Scientist: The target is dihydrofolate reductase from Micrococcaceae: MTRFRYFVAASVDGYIADEHDSLDWLTTYDDYHVGFHDPAAAFLQEIGAVVMGADTYRWLGNHMSKTRAPWPYAGTPCWVFTHRELAAEAGADLTFIRGDVEEWAGDIAADAGEKDVWVLGGGGLAGQLLDSGYLDEVILFTIPLLLGGGRPLASLRAPLELSPTMSREYGRGVRETRYDVAKPPSVSRNVS

The starting minibinder is: MKRYKVIFRQINVDDPTKKQNIATKVKENEVDEAIEEINRIYEELAKKGYAEISLEVIEEEEQ

A model of the two together, with the target as the first chain:
Amino acid sequence: MTRFRYFVAASVDGYIADEHDSLDWLTTYDDYHVGFHDPAAAFLQEIGAVVMGADTYRWLGNHMSKTRAPWPYAGTPCWVFTHRELAAEAGADLTFIRGDVEEWAGDIAADAGEKDVWVLGGGGLAGQLLDSGYLDEVILFTIPLLLGGGRPLASLRAPLELSPTMSREYGRGVRETRYDVAKPPSVSRNVS
Amino acid sequence: MKRYKVIFRQINVDDPTKKQNIATKVKENEVDEAIEEINRIYEELAKKGYAEISLEVIEEEEQ
Repeated sequence: MTRFRYFVAASVDGYIADEHDSLDWLTTYDDYHVGFHDPAAAFLQEIGAVVMGADTYRWLGNHMSKTRAPWPYAGTPCWVFTHRELAAEAGADLTFIRGDVEEWAGDIAADAGEKDVWVLGGGGLAGQLLDSGYLDEVILFTIPLLLGGGRPLASLRAPLELSPTMSREYGRGVRETRYDVAKPPSVSRNVS
Repeated sequence: MKRYKVIFRQINVDDPTKKQNIATKVKENEVDEAIEEINRIYEELAKKGYAEISLEVIEEEEQ
């Protein structure tokens, strides 16, 4: 069954971007997997669709412009939740969605085929998927620094318990922890 | 009330590797408004070289 998986890096104090919406603090850690099997490359092999919010999409576009990098998910359908007018990035397979995550989760899962959906971010979209019971796994790479502010890992309506399933240490003090997401007891489609 | 998936597909004539879809789901009585909103978006994107491939209105199956 297709799973929605939040594969994400955050500071020790729980931010995925600094107060300036920058990931410069993160990119200096890109060598964390040198001497290890590349966990991002392995994860991507399991992915048939990507979903993200507007701010994440804009960040990717700016990053590609600054670094002259090609679209990183060529060949994989990408879904962007936005109420804003956004332009396509060259080489990307893009669908811009207006609406609620609950309404579209089924379509996105179908698009992934027999593979999984990568929830790229940000914390608002991840929070919406968590609140609705559609996010199945959190794969968190904790970067060994404190940001003191910025974009939170997840914006939730209520606390949600996670069940740890695996952890691993990489270089530079980076730690991967995987969690299964507990579903709220009363969030059943069967009764309304 | 029936629900509809409205999908607008477009391509940039100056750079055909830039393709995109815009999609929304609406009730039957909201389809005209959704198309008007898409037309407003298209007017702005057309200034940037985008051309319409298709505009589809697809009745959703009940689940």

Where do they meet?

Colleague: The structures and outcomes here are all predictions, with no binding measurements behind them. The binder's second strand pairs with the target's strand from Asp93 to Ile97. Nearby lie the target's loop from Glu85 to Ala92, its Arg98, and a helix bearing Glu103, Trp104 and Asp107. Any residue numbered above 63 is the target's.

Scientist: The first design puts methionine in place of Ile41 and leucine in place of Glu44, in the binder's helix. Ile41 rests against the target's Glu85, which Glu44 only grazes. What happens?

Colleague: The prediction is about level, so the start remains the working design. Met41 brushes Arg98 instead, and Leu44 still grazes Glu85.

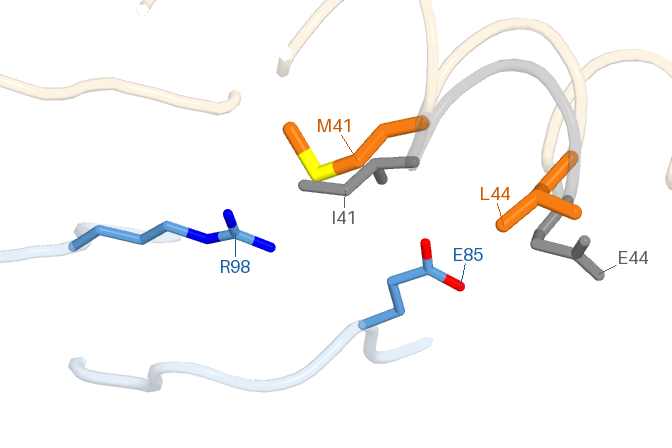
Methionine in place of Ile41 and leucine in place of Glu44 near Glu85 and Arg98, with old side chains gray, new ones orange and target residues blue. Dashes in these pictures mark polar contacts in a single prediction; the text goes by what most predictions agree on, which may be fewer bonds.

Scientist: And valine in place of Thr24, with aspartate in place of Asn39? Thr24, on the pairing strand, skims Arg98 and Trp104; Asn39 has no lasting target contact.

Colleague: That ties, and neither is kept. Val24 settles against Arg98, while Asp39 stays clear of the target.

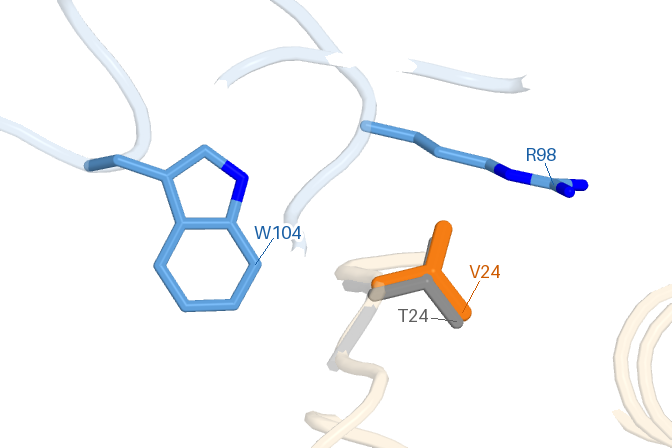
Valine in place of Thr24, with the target's Arg98 and Trp104.

Scientist: What about methionine in place of Gln20 and aspartate in place of Asn29? Gln20 lies against Ala88 and Phe96 and hydrogen-bonds to Ala88's backbone. Asn29 is off the interface.

Colleague: This comes out ahead in the prediction and becomes the working design. Met20 keeps the packing without the hydrogen bond, and Asp29 makes no steady contact. A flexible, nonpolar side chain may suit that greasy patch, though the substitutions cannot be credited separately.

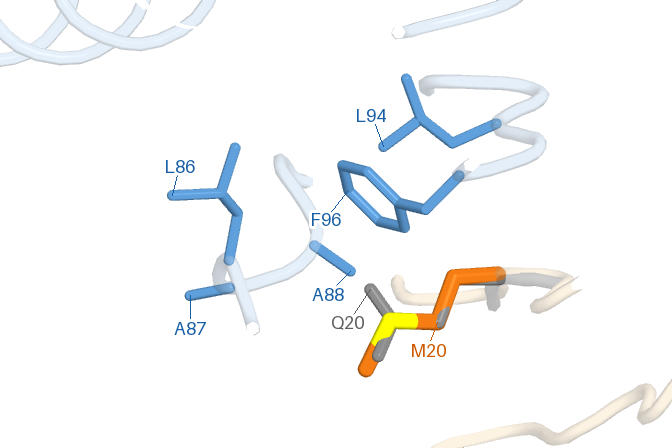
Methionine in place of Gln20, with the target's Leu86, Ala87, Ala88, Leu94 and Phe96.

Scientist: Next is tyrosine in place of Arg3, with phenylalanine in place of Tyr50. Arg3, on the first strand, forms a salt bridge with Glu103; Tyr50, on the third, leans on Ala88.

Colleague: The pair comes out far behind. Phe50 still meets Ala88, but Tyr3 loses hold of the target, and the binder's Lys25 loses its links to Glu103's backbone, Trp104 and Asp107. A weakened grip on that acidic helix is a plausible cause.

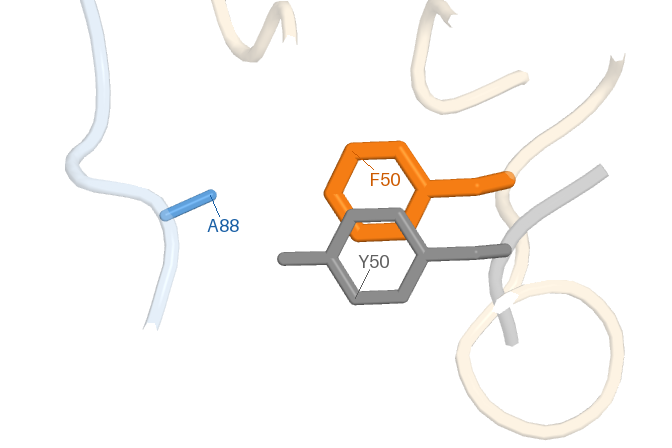
Phenylalanine in place of Tyr50, beside the target's Ala88.

Scientist: Suppose phenylalanine goes in place of Lys25 alone. That lysine packs against Glu103 and Trp104, hydrogen-bonds to Glu103's backbone and pairs with Asp107's charge.

Colleague: The prediction puts it well behind. Phe25 retains the packing but neither polar link, and contacts shift elsewhere. Packing apparently cannot replace the charged amine.

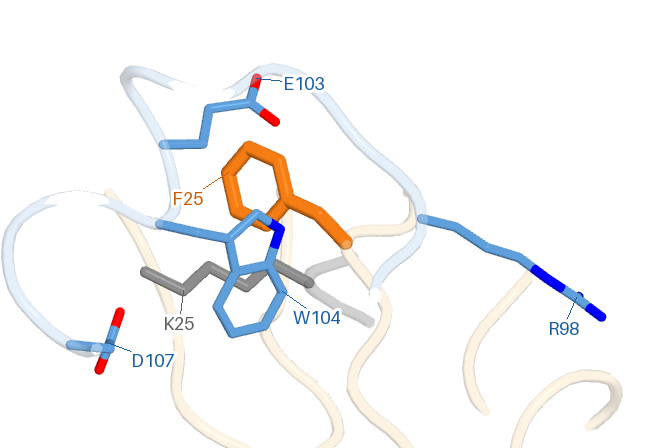
Phenylalanine in place of Lys25, with the target's Arg98, Glu103, Trp104 and Asp107.

Scientist: How does threonine fare in place of Leu45, a helix residue with no steady target contact?

Colleague: It trails by a wide margin. Thr45 makes no steady contact either, but the backbone pairing changes: the binder's Thr17 releases Gly91, and its Lys19 bonds to Ala92 and Leu94. Threonine, smaller and less suited to helices, may disturb the binder's own packing.

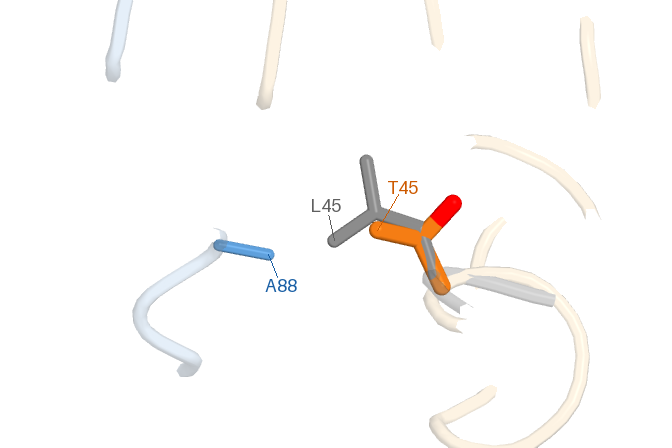
Threonine in place of Leu45 near the target's Ala88, with the old binder laid onto the new pose.

Scientist: And tyrosine in place of Asn21? Its backbone pairs with Leu94 and Phe96, while its side chain touches and hydrogen-bonds to Thr95.

Colleague: Far behind in the prediction. Tyr21 preserves the pairing and packing but loses the Thr95 hydrogen bond, suggesting that a short polar side chain matters here.

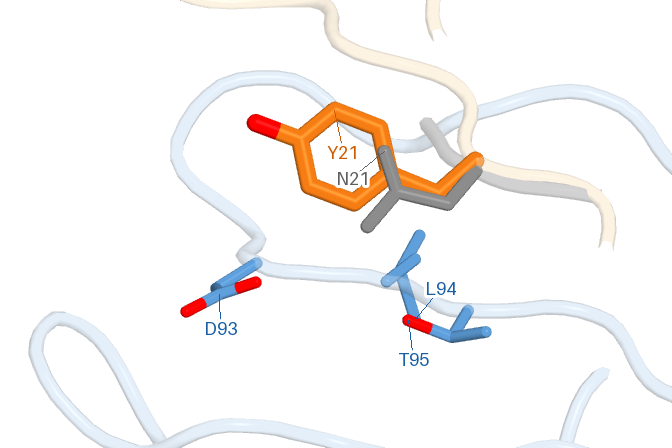
Tyrosine in place of Asn21, with the target's Asp93, Leu94 and Thr95.

Scientist: What about valine in place of Thr24 by itself? In the working design, that threonine hydrogen-bonds to Arg98's backbone.

Colleague: It comes out ahead and is carried forward. Val24 only brushes Trp104; the binder's Thr17 gains contact with Ala90, and its Ile41 leaves Glu85. These contacts offer no clear explanation. The earlier tie involved a different background and a second substitution, so context may matter.

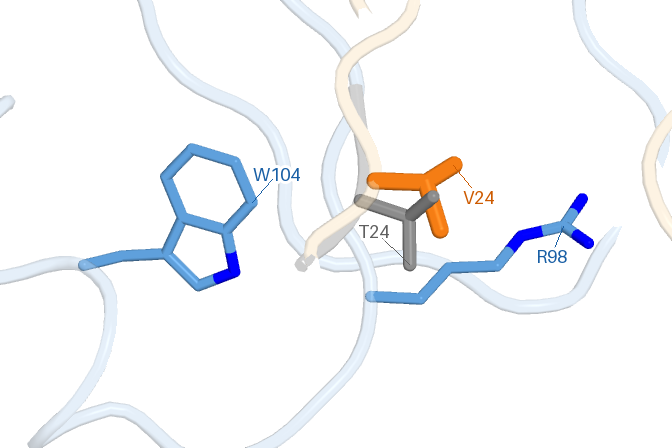
Valine in place of Thr24, beside the target's Arg98 and Trp104.

Scientist: Now take tyrosine in place of Lys5 and phenylalanine in place of Tyr50. Lys5 lies on Trp104 and forms a salt bridge with Asp107. Tyr50 touches Ala88 and here hydrogen-bonds to its backbone.

Colleague: Together they fall far behind. Both rings keep the packing, but the salt bridge and hydrogen bond disappear. Either loss could be responsible.

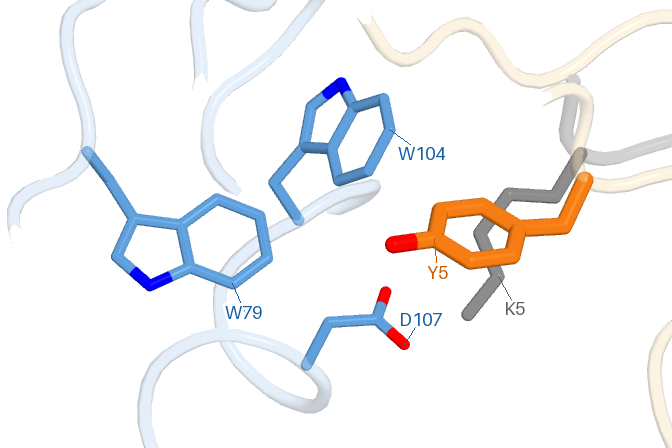
Tyrosine in place of Lys5, with the target's Trp79, Trp104 and Asp107.

Scientist: What does aspartate do in place of Ala23, which pairs with Phe96's backbone and nestles against Trp104?

Colleague: It lands a long way behind, and the binder cannot be placed reliably on the target. Burying a charge among nonpolar groups is probably costly.

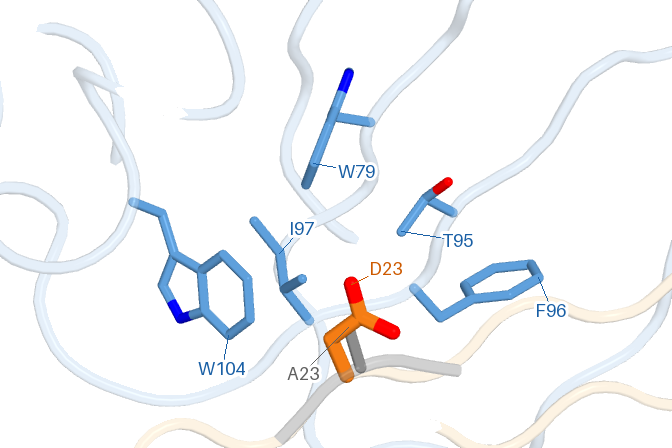
Aspartate in place of Ala23, laid onto the earlier design's pose, with the target's Trp79, Thr95, Phe96, Ile97 and Trp104.

Scientist: Then leucine in place of Met20, with alanine in place of Glu37? Met20 covers Leu86, Ala87, Ala88 and Phe96; Glu37, in the helix, forms a salt bridge with Arg98.

Colleague: That design is predicted far behind. Leu20 keeps Ala88 and Phe96 but trades the others for Leu94, Ala37 loses the bridge, and the binder's Tyr50 loses its hydrogen bond. Leucine's branched shape, the missing charge, or both may be responsible.

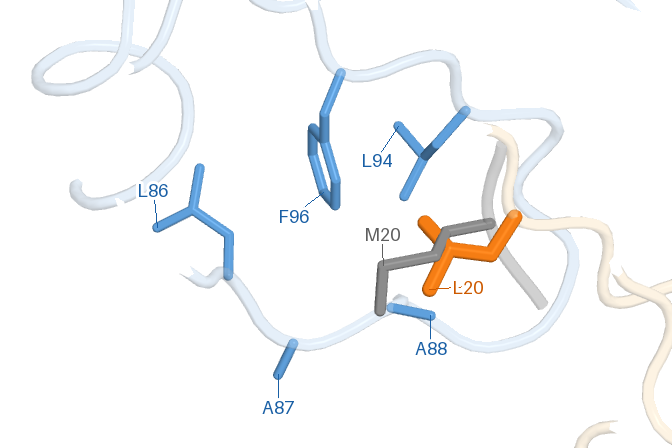
Leucine in place of Met20, with the target's Leu86, Ala87, Ala88, Leu94 and Phe96.

Scientist: How about leucine in place of both Asp15 and Asn21? Asp15, in a loop, grazes Ala90. Besides its strand pairing and Thr95 contacts, Asn21 now has a further hydrogen bond to Leu94's backbone.

Colleague: They come out far behind, with no dependable binding arrangement. Leucine cannot supply asparagine's side-chain hydrogen bonds, which fits the tyrosine result, although the loop substitution may contribute.

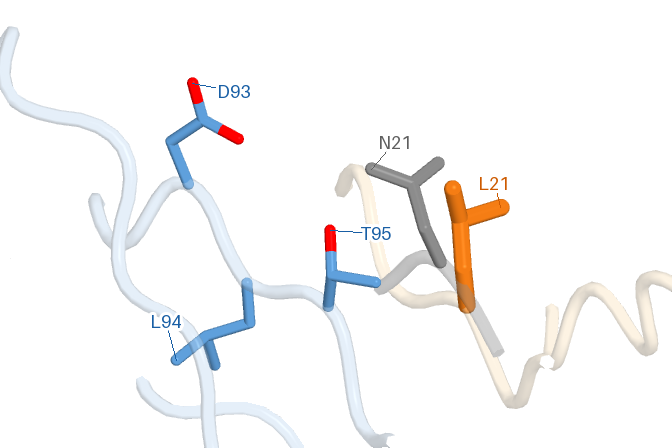
Leucine in place of Asn21, with the target's Asp93, Leu94 and Thr95.

Scientist: And leucine in place of Gln10, on the first strand, with asparagine in place of Asp14, in the loop? Neither original steadily touches the target.

Colleague: The prediction places this ahead, and both join the working design. The new residues stay off the target too, so contacts don't explain the gain.

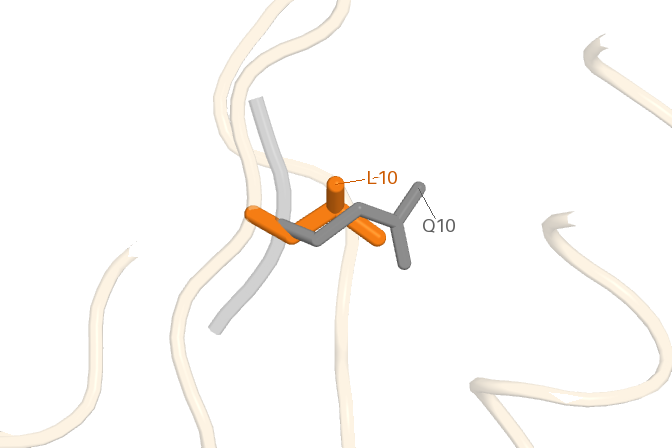
Leucine in place of Gln10, with no target residue close enough to draw.

Scientist: Ile41 is resting on Glu85 again. What if leucine takes its place?

Colleague: It comes out about even and is not kept. Leu41 leans on Arg98 instead, apparently an equal trade.

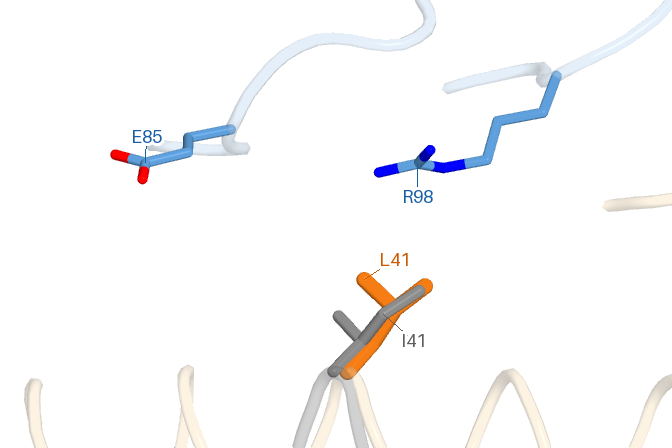
Leucine in place of Ile41, with the target's Glu85 and Arg98.

Scientist: What of tryptophan in place of Asn21, with tyrosine in place of Ile41? Asn21 still bonds to Leu94, Thr95 and Phe96, and Ile41 touches Glu85.

Colleague: The result is far behind. Tyr41 keeps Glu85 and adds packing and a hydrogen bond with Arg98. Trp21 retains the strand pairing and Thr95 packing but loses asparagine's side-chain hydrogen bonds. That is the likelier cause, given the other substitutions there, though Tyr41 is never tried alone.

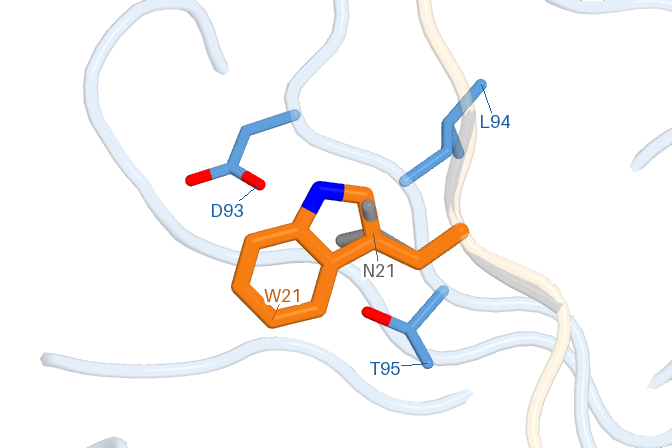
Tryptophan in place of Asn21, with the target's Asp93, Leu94 and Thr95.

Scientist: And arginine in place of Lys18, which lies against Ala90 from the pairing strand?

Colleague: Neither ahead nor behind, so lysine stays. Arg18 keeps Ala90 and adds a hydrogen bond to Ala88's backbone, without predicted benefit.

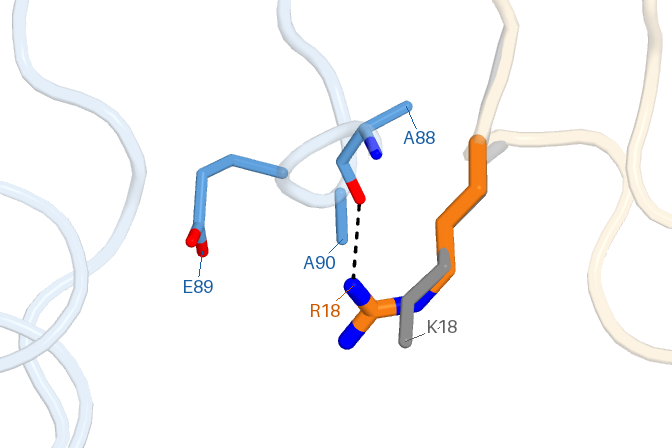
Arginine in place of Lys18, with the target's Ala88, Glu89 and Ala90.

Scientist: What about leucine in place of Ala23, still paired with Phe96 and touching Trp104?

Colleague: It draws level, and alanine stays. Leu23 keeps those contacts and also reaches Trp79 and Thr95. There seems to be room, so aspartate's problem is probably charge rather than size.

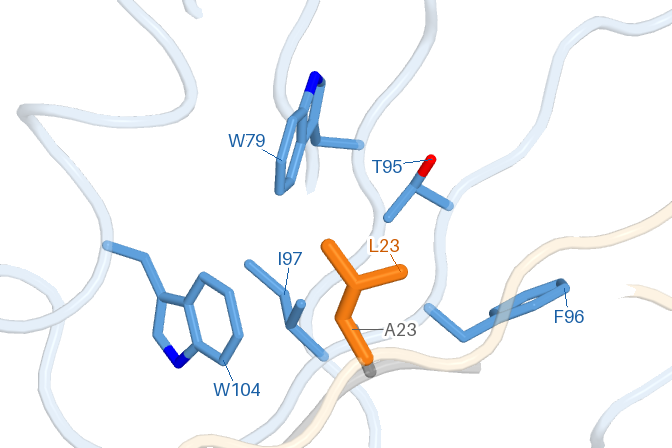
Leucine in place of Ala23, with the target's Trp79, Thr95, Phe96, Ile97 and Trp104.

Scientist: Which design is best overall?

Colleague: The one carrying Leu10, Asn14, Met20, Val24 and Asp29, which comes out far ahead of the start in the prediction, with a confidently modelled interface: MKRYKVIFRLINVNDPTKKMNIAVKVKEDEVDEAIEEINRIYEELAKKGYAEISLEVIEEEEQ

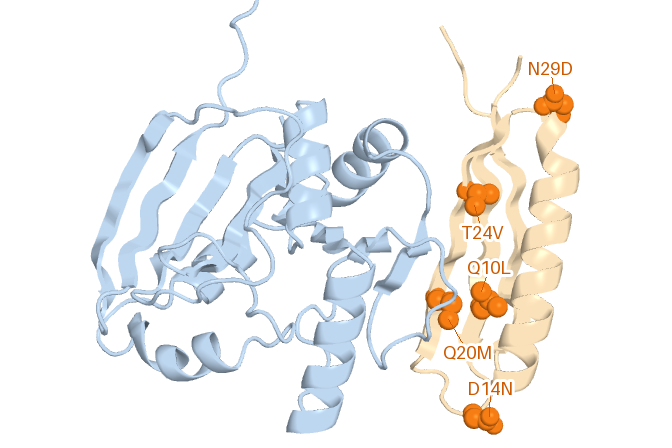
The whole final complex, with the target pale blue, the binder pale orange and side chains that differ from the start as orange spheres.

Scientist: So what does this target want from a binder?

Colleague: The predictions favor a strand paired with the target's Leu94 and Phe96. Along it, they favor Met20 on the nonpolar patch, Asn21 hydrogen-bonding to Thr95, a nonpolar residue at 23 against Trp104, Val24 near Arg98, and Lys25 reaching Asp107. Keeping Arg3 and Lys5 for the acidic helix, Glu37 for Arg98 and Tyr50 for Ala88 also looks prudent, though each changes only alongside another substitution. Position 41 appears to tolerate different aliphatic side chains.

They argue against swapping those charged or hydrogen-bonding groups for packing alone, placing aspartate at 23, or replacing the helix's Leu45 with threonine. Extra contacts do not by themselves improve predicted binding, and residues off the interface can still matter.